An antibody Fv against a PIN domain nuclease

The starting design is an antibody Fv set against the PIN domain nuclease of a Granulicella toxin-antitoxin system. Its heavy and light chains are each numbered sequentially.

Target: MKLLLDSNVLYWSVFDREKLTAKVRELLEADQNELFVSRASLWELSAKASRGGLAMPDSSIRFLLGRVEEIGITTLPIEMSYILKSETLPYHHSDPFDRLIVAQALEEGLTILTSDSDIPRYDAPVIWR

Starting design: VH: QVQLVQSGAEVKKPGSSVKVSCKASGYNANIYGIHWVRQAPGQGLEWMGVIYASYGMTDYNQRFKGRVTITADESTSTAYMELSSLRSEDTAVYYCARYSRRSLPFAYWGQGTLVTVSS VL: DIVMTQTPLSLSVTPGQPASISCRSSRSLQFSETTNFLHWYLQKPGQSPQLLIYKASNRDIGVPDRFSGSGSGTDFTLKISRVEAEDVGVYYCSQNYTSRRTFGQGTKLEIK

Folding the sequences together gives this model.
């Protein structure tokens, strides 16, 4: 499967795997699955860390980036087509990071790993349990 | 299982350089996040640095900064550690190590490469 | 650098008896209520180090249950409930709380 981790799932996969469901942990550990994270999610985490709103070594995502590679998670660039797609999504909620991740998943055929209660309202496939 | 296989023992003169290789092999093998750790005779373990090959990022122990260079060749699944301006105190076993996909630190170790620096 | 201090540096133990190794860090390694970035390695004679305990208290696959880790923050302990001949070697604690990893000095375990 091609799996896109949202920012919380990425953070927990590196720092606190006990917060993931058993299903998500199984998917992350299975060698046949391709794991992805959006650079939009990395930007979101960087902003939170720099403000002191998220526990992160050295208040920087540099440590996180090392763990992302060691786990085998591929970082995906933000394409203009994702930005344009996100404009056309239904207005079920207003989080621009979530809307961009949904657009990216739809454009790239990815399944989103997320605990968010609003992301499942979109047409992109979602897994948590 | 991932296996890390290192190049053979080397004898070097002071002032020269050494380049040790670390090849990843086995199922789902890669050289993403290869760390280097050394152990002088009768001494403990000392972390030297790391390469994160997918985005060309390296981190070095400041003690070795300027003398150590860590590189990777993804086409051969091989990482390299080069130590320059060798001194007798650089005599050590040099290990490569890698995390597991479960983020288990240094779950995989190479067999070690003895580097002897003598005149 | 986070300084890791092990005590004792050497142990001589009668087979079947318990052993205990302490590791202290110069800074807290506690990341969350459940996560401490402190790990234990065993280097058997003539071998590469091998992971024994990760995140203070979790045994790696294949590690006997006579090994246990405990502690949080700055103070950690590795215990062996009954020492066996195969347990001979040097035990290291290590931190990856920061990018620059450091190790304790090592504790050599020998059989009397």
């Amino acid at each position: 499967m091609k799996l896109l981790l949202d920012s919380n799932v990425l953070y927990w996969s590196v720092f606190d795997r006990e917060k993931l469901t058993a299903k998500v942990r199984e998917l992350l550990e299975a060698d046949q699955n391709e794991l992805f994270v959006s650079r939009a999610s990395l930007w979101e985490l960087s902003a939170k860390a720099s403000r002191g709103g998220l526990a992160m070594p050295d208040s920087s995502i540099r440590f996180l980036l090392g763990r992302v590679e060691e786990i085998g998670i591929t970082t995906l660039p933000i394409e203009m087509s994702y930005i344009l797609k996100s404009e056309t999504l239904p207005y079920h909620h207003s989080d621009p990071f979530d809307r961009l991740i949904v657009a990216q998943a739809l454009e790239e055929g990815l399944t989103i790993l997320t605990s968010d209660s609003d992301i499942p309202r979109y047409d992109a496939p979602v897994i948590w349990r | 299982q991932v296996q890390l296989v290192q190049s053979g023992a080397e004898v070097k003169k002071p002032g020269s350089s050494v380049k040790v290789s670390c090849k990843a092999s086995g199922y789902n093998a890669n050289i993403y996040g290869i760390h280097w750790v050394r152990q002088a005779p009768g001494q403990g373990l000392e972390w030297m640095g790391v390469i994160y090959a997918s985005y060309g990022m390296t981190d070095y122990n400041q003690r070795f900064k300027g003398r150590v260079t860590i590189t990777a060749d993804e086409s051969t699944s091989t990482a390299y550690m080069e130590l320059s301006s060798l001194r007798s105190e650089d005599t050590a076993v040099y290990y490569c190590a890698r995390y597991s996909r479960r983020s288990l630190p240094f779950a995989y170790w190479g067999q070690g490469t003895l580097v002897t620096v003598s005149s | 650098d986070i300084v890791m201090t092990q005590t004792p540096l050497s142990l001589s133990v009668t087979p079947g008896q318990p052993a205990s190794i302490s590791c202290r860090s110069s800074r807290s390694l506690q990341f969350s209520e459940t996560t401490n970035f402190l790990h234990w390695y065993l280097q058997k004679p003539g071998q590469s180090p091998q992971l024994l305990i990760y995140k203070a208290s979790n045994r790696d696959i294949g590690v006997p249950d006579r090994f246990s880790g405990s502690g949080s923050g700055t103070d950690f302990t590795l215990k062996i409930s009954r020492v066996e001949a195969e347990d001979v070697g040097v035990y290291y604690c290590s931190q990856n709380y920061t990018s620059r990893r450091t190790f304790g000095q090592g504790t050599k375990l020998e059989i009397k």

All structures here are computed, and every effect described rests on a model's assessment of the interface, not on measurement.

The heavy chain sits over a target helix that carries Arg62, Leu65, Arg67, Glu69 and Glu70. Its CDR-H1 and CDR-H2 loops gather around Glu69, making several hydrogen bonds to it through their backbone, while CDR-H3 reaches toward target Glu29 and Leu35. In the light chain, CDR-L1 rests on target Tyr11, Phe15 and Ala55, and CDR-L3 lies near Arg67. Each mutant is built on the best design so far and compared with it.

How would you characterise the effect of heavy Y55F on binding? It is neutral, with predicted binding about the same. Heavy Tyr55, in CDR-H2, lies against target Leu65 and Glu69 and hydrogen bonds to the Leu65 backbone. Phenylalanine loses that bond, keeps the packing and also meets target Val68 and Thr75. A bond from heavy Thr58 to target Arg62 disappears too. The wider ring contact may offset these losses, and the starting design stays.

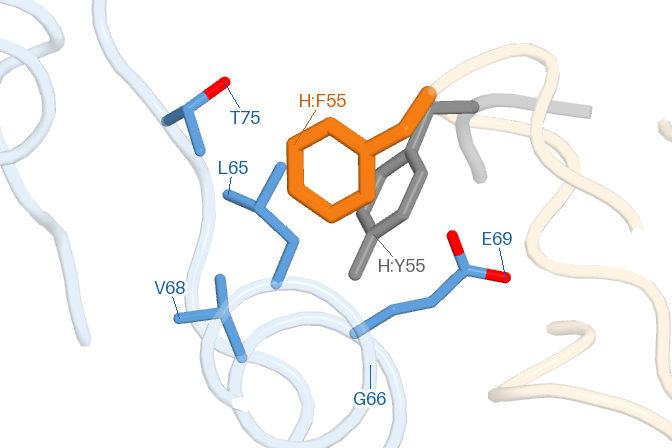
Heavy Y55F near target Leu65, Gly66, Val68, Glu69 and Thr75, with the old side chain gray, the new one orange and target residues blue. Only one of the repeated predictions is pictured each time, with dashes for its possible hydrogen bonds; a bond that most other predictions lack is treated as absent in the text.

Is complex formation favoured or disfavoured by heavy S54W? It is predicted to be favoured. Heavy Ser54, in CDR-H2, bonds to target Glu69 through both backbone and side chain. Tryptophan keeps the backbone bond and lays its ring against Glu69 and target Thr74. Heavy Tyr55 trades its bond to target Leu65 for bonds to Glu69 and Thr75, and the backbone of light Asn96 bonds to target Arg67 as heavy Tyr52 lets go of it. Covering more surface appears to be worth more than the small hydroxyl. The swap is kept.

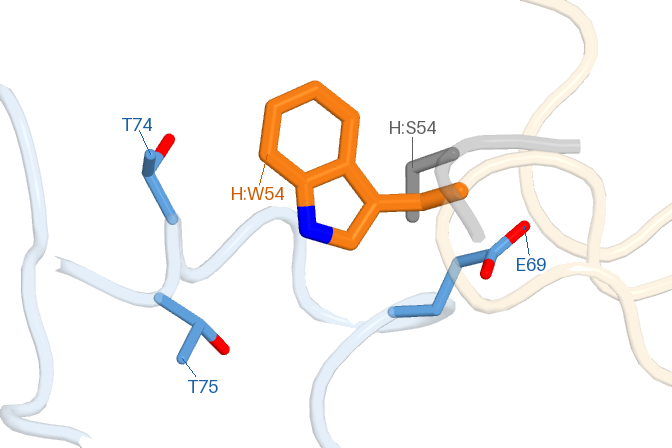
Heavy S54W with target Glu69, Thr74 and Thr75.

Is heavy Y32R likely to hurt the interaction? Yes, the prediction is that it does. Heavy Tyr32, in CDR-H1, rests against target Glu69. Arginine also touches it but forms no salt bridge, despite the opposite charge. A few contacts appear elsewhere, while heavy Tyr55 loses its bond to target Thr75 and CDR-L3 loses links to target Arg67 and Glu70. A flat ring probably supports this arrangement better than a flexible charged chain, and tyrosine stays.

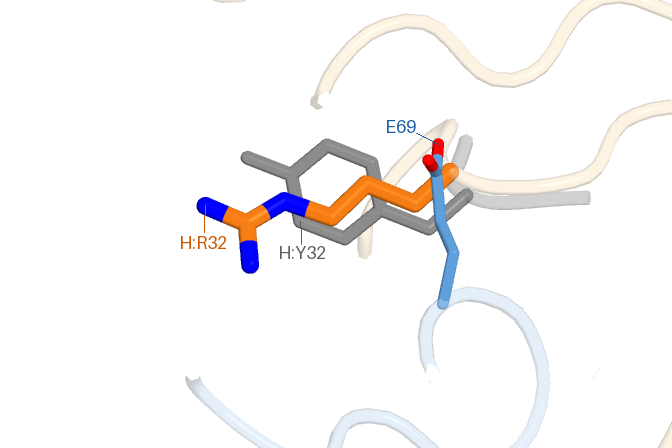
Heavy Y32R beside target Glu69.

Which direction does binding move with light N96D? Upward, in the model. Light Asn96, in CDR-L3, holds target Arg67 by a backbone hydrogen bond. Aspartate is almost the same shape but negatively charged, and it forms a salt bridge with that arginine. This pairing seems to outweigh the loss of a bridge between heavy Arg102 and target Glu29. The swap is carried forward.

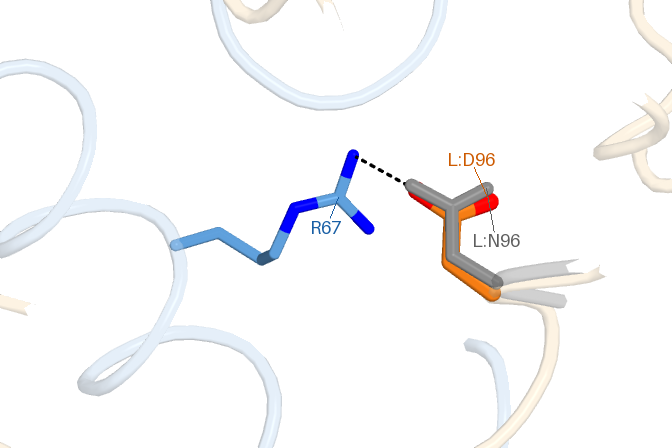
Light N96D beside target Arg67.

Do heavy G33Y and light F31M together make a stronger binder, a weaker binder or no change? They make a far weaker predicted binder. Heavy Gly33, in CDR-H1, bonds to target Glu69 through its backbone. Tyrosine loses this bond and presses against Gly66, Arg67 and Glu70 on the helix. In CDR-L1, light Phe31 covers target Tyr11, Phe15, Ala55 and Pro57, of which methionine retains only Phe15 and Ala55. Heavy Tyr55 also loses touch with target Val68 and Thr75. Crowding at the helix, poorer hydrophobic cover or both could be responsible. Neither swap is kept.

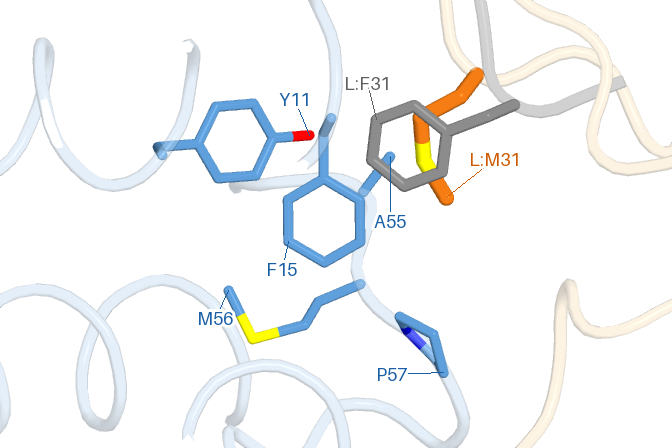
Light F31M with target Tyr11, Phe15, Ala55, Met56 and Pro57.

If heavy R102E were the only difference from the best design so far, would binding remain the same? No, it is expected to decrease. Heavy Arg102, in CDR-H3, lies against target Glu29. Glutamate keeps the contact but brings two negative charges together, and their repulsion is the likely cost. Arginine stays.

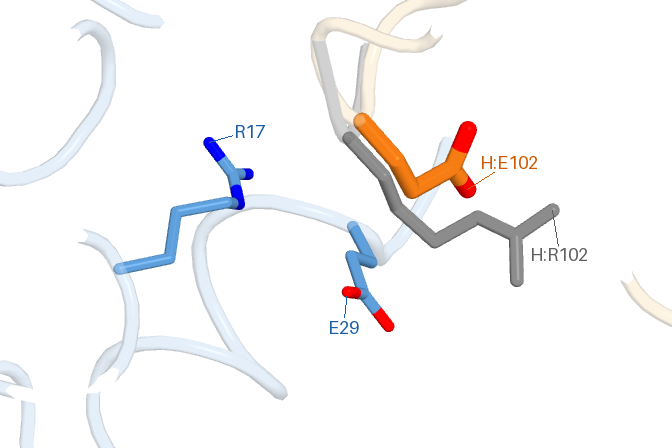
Heavy R102E with target Arg17 and Glu29.

What is the effect of light D96E on binding? It is unfavourable, and modelled binding suffers. Glutamate preserves the salt bridge that light Asp96 makes with target Arg67 and adds contact with target Phe63. However, heavy Tyr55 loses target Val68 and Thr75, and light Phe31 loses target Tyr11. The extra methylene may make the charge pair fit at the expense of packing elsewhere. Aspartate stays.

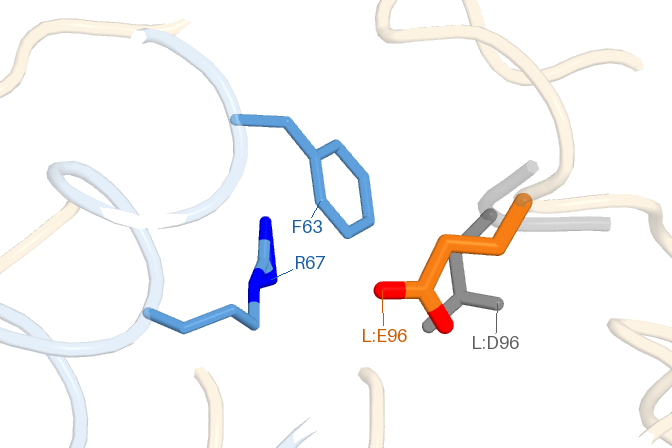
Light D96E with target Phe63 and Arg67.

Does heavy S100N favour or disfavour the complex? Neither, as computed formation is essentially unaffected. Heavy Ser100, in CDR-H3, only grazes target Glu70 and Ile71, as does asparagine. Heavy Arg102 regains its bridge to target Glu29 and light Ser32 bonds to target Asp16, without evident benefit. The position seems too marginal for this modest polar swap to matter, and it is not kept.

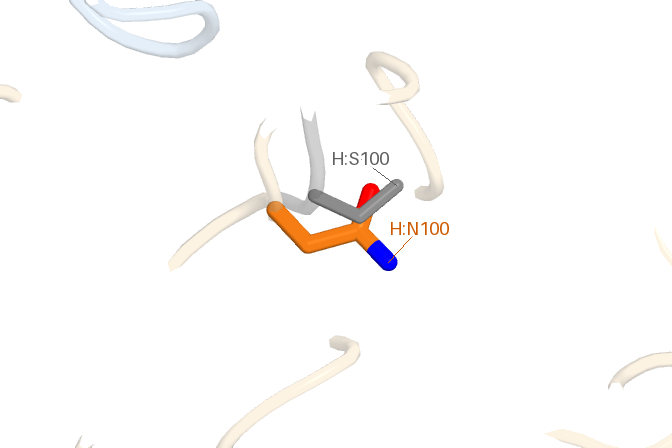
Heavy S100N, with no target residue close enough to be drawn.

Are heavy M57L and light T34D together likely to hurt the interaction? No, the predicted interaction stays much the same. Heavy Met57, in CDR-H2, rests on target Arg62 and Leu65, which the shorter leucine hardly reaches. Light Thr34, in CDR-L1, brushes target Asp16 and Glu18, while aspartate makes no lasting contact. The bridge from heavy Arg102 to target Glu29 returns, and light Phe37 meets target Phe63. The changes may each be small or may cancel, and both swaps are set aside.

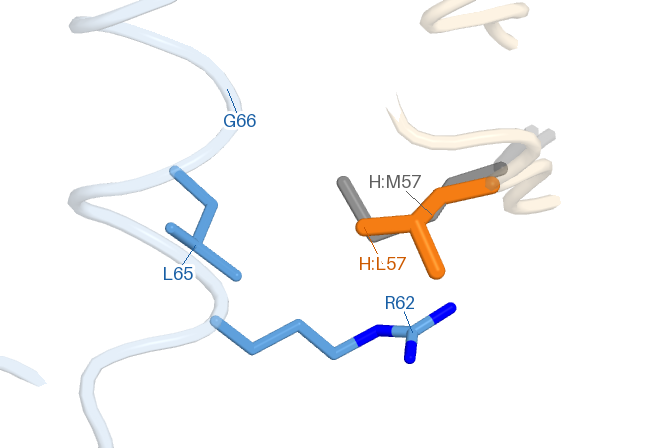
Heavy M57L with target Arg62, Leu65 and Gly66.

Which way does binding move with heavy G33A? The prediction moves upward. Alanine gives up the backbone bond from heavy Gly33 to target Glu69 but packs against both Glu69 and Glu70. Heavy Arg102 bridges to target Glu29 again, and light Tyr97 reaches target Pro57. A methyl group plausibly fills a small gap against the helix, where the tyrosine tried earlier may have been too bulky. The swap is kept.

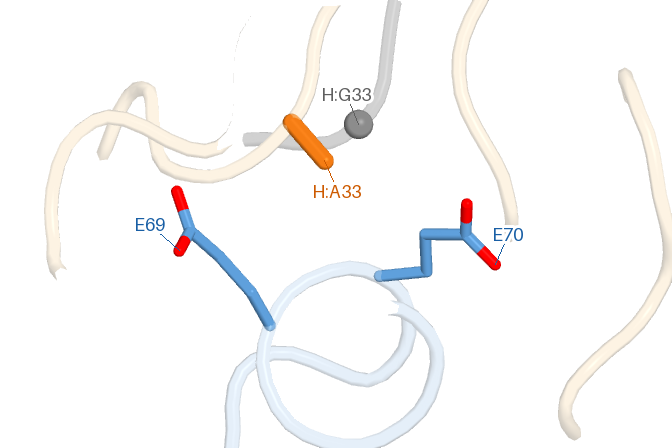
Heavy G33A with target Glu69 and Glu70.

Where do heavy I34P and heavy R102K together belong: stronger binder, weaker binder or no change? The model puts them under stronger binder. Neither isoleucine nor proline at heavy position 34, in CDR-H1, makes steady contact with the target. Heavy Lys102 still touches target Glu29 but lacks the arginine's salt bridge. Meanwhile, heavy Ala33 gains a backbone bond to target Glu69 and heavy Trp54 extends onto target Gly72 and Ile73, although heavy Tyr55 loses packing on Val68 and Glu69. Proline might shape its loop helpfully, but the credit cannot be divided between the swaps. Both are carried forward.

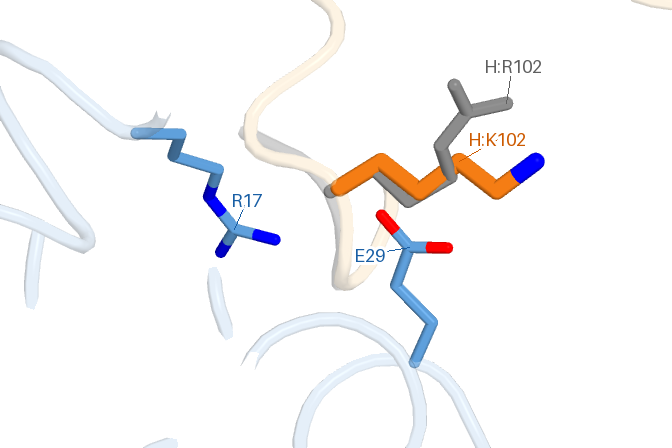
Heavy R102K with target Arg17 and Glu29.

With light T35N as the only difference, would binding remain the same? Yes, it is predicted to stay about level. Light Thr35, in CDR-L1, skims target Phe15 and Asp16, whereas asparagine hydrogen bonds to the Phe15 backbone. Light Phe37 gains contact with target Phe63, but heavy Asp59 loses a salt bridge to target Arg62. The gains and the loss may balance, and threonine stays.

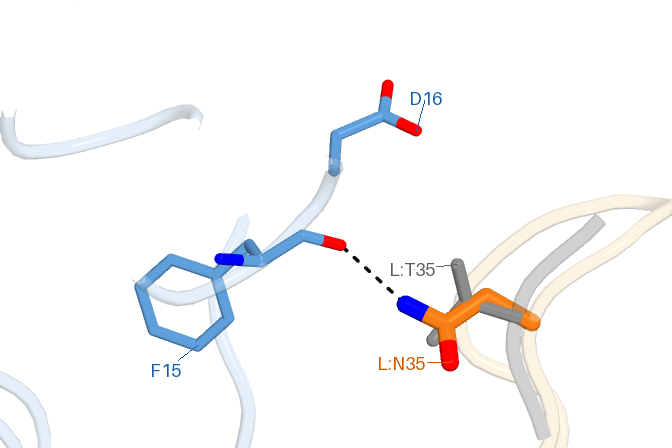
Light T35N with target Phe15 and Asp16.

How does heavy A53S affect binding? Unfavourably, according to the prediction. Heavy Ala53, in CDR-H2, bonds to target Glu69 through its backbone, and serine adds a side-chain bond to the same residue. Yet heavy Ala33 loses its own bond to Glu69, heavy Tyr32 shifts from Glu69 to target Ile71, and heavy Trp54 leaves target Gly72 while gaining Leu65. The hydroxyl seems to disturb an already well-surrounded glutamate. Alanine stays.

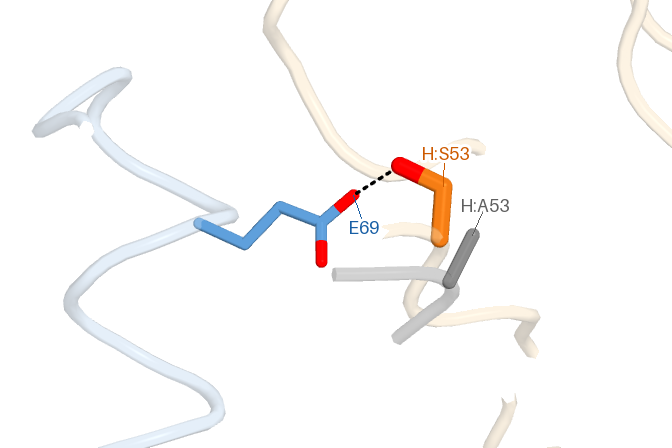
Heavy A53S beside target Glu69.

Is complex formation favoured or disfavoured by heavy Y55F, now that tryptophan sits next door? Neither, for the computed result hardly moves. Here heavy Tyr55 packs against target Leu65 and Thr75 and hydrogen bonds to Thr75. Phenylalanine loses the bond but adds packing on target Val68 and Glu69, while heavy Glu74 comes close to the like charge of Glu69. In both settings the hydroxyl appears dispensable. The swap is not kept.

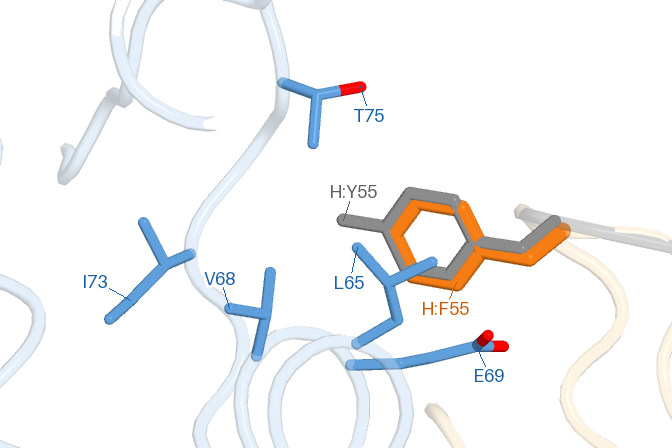
Heavy Y55F with target Leu65, Val68, Glu69, Ile73 and Thr75.

The best design overall carries heavy G33A, I34P, S54W and R102K with light N96D. It is predicted to bind far better than the starting design, and its interface is modelled with confidence.

Final design: VH: QVQLVQSGAEVKKPGSSVKVSCKASGYNANIYAPHWVRQAPGQGLEWMGVIYAWYGMTDYNQRFKGRVTITADESTSTAYMELSSLRSEDTAVYYCARYSRKSLPFAYWGQGTLVTVSS VL: DIVMTQTPLSLSVTPGQPASISCRSSRSLQFSETTNFLHWYLQKPGQSPQLLIYKASNRDIGVPDRFSGSGSGTDFTLKISRVEAEDVGVYYCSQDYTSRRTFGQGTKLEIK

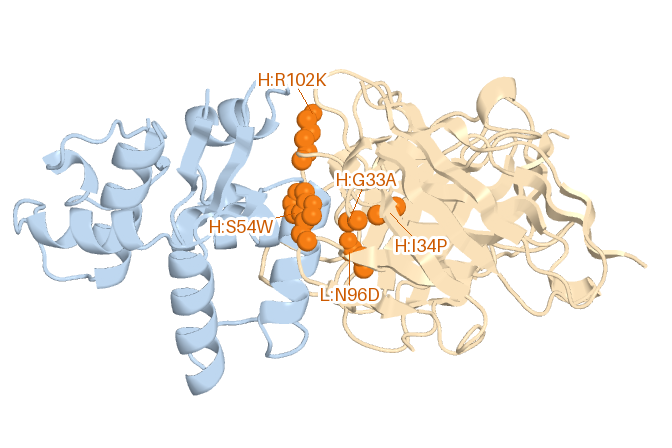
The whole final complex, with the target pale blue, the binder pale orange and side chains that differ from the start as orange spheres.

The predictions favour a binder that closely surrounds target Glu69 and Glu70. Glu69 takes backbone hydrogen bonds from heavy positions 33, 53 and 54, while heavy His35, heavy Tyr52 and light Arg101 engage Glu70. Alanine suits heavy positions 33 and 53, and aromatic rings suit the flanks: tyrosine at heavy 32, tryptophan at heavy 54, and tyrosine or phenylalanine at heavy 55. Target Arg67 is best met by the short acid aspartate at light 96. Heavy 102 does well with a basic side chain beside target Glu29, though the final lysine, favoured only in company with heavy Pro34, makes no salt bridge. Light Phe31 covers the hydrophobic patch around target Phe15.

The predictions argue against an acid facing Glu29, a longer acid at light 96, and arginine at heavy 32 or serine at heavy 53 as ways to engage Glu69. The largest predicted loss comes from pairing a bulky heavy 33 with removal of the ring at light 31. An added hydrogen bond is not enough in itself, since its value appears to depend on what the neighbouring contacts give up.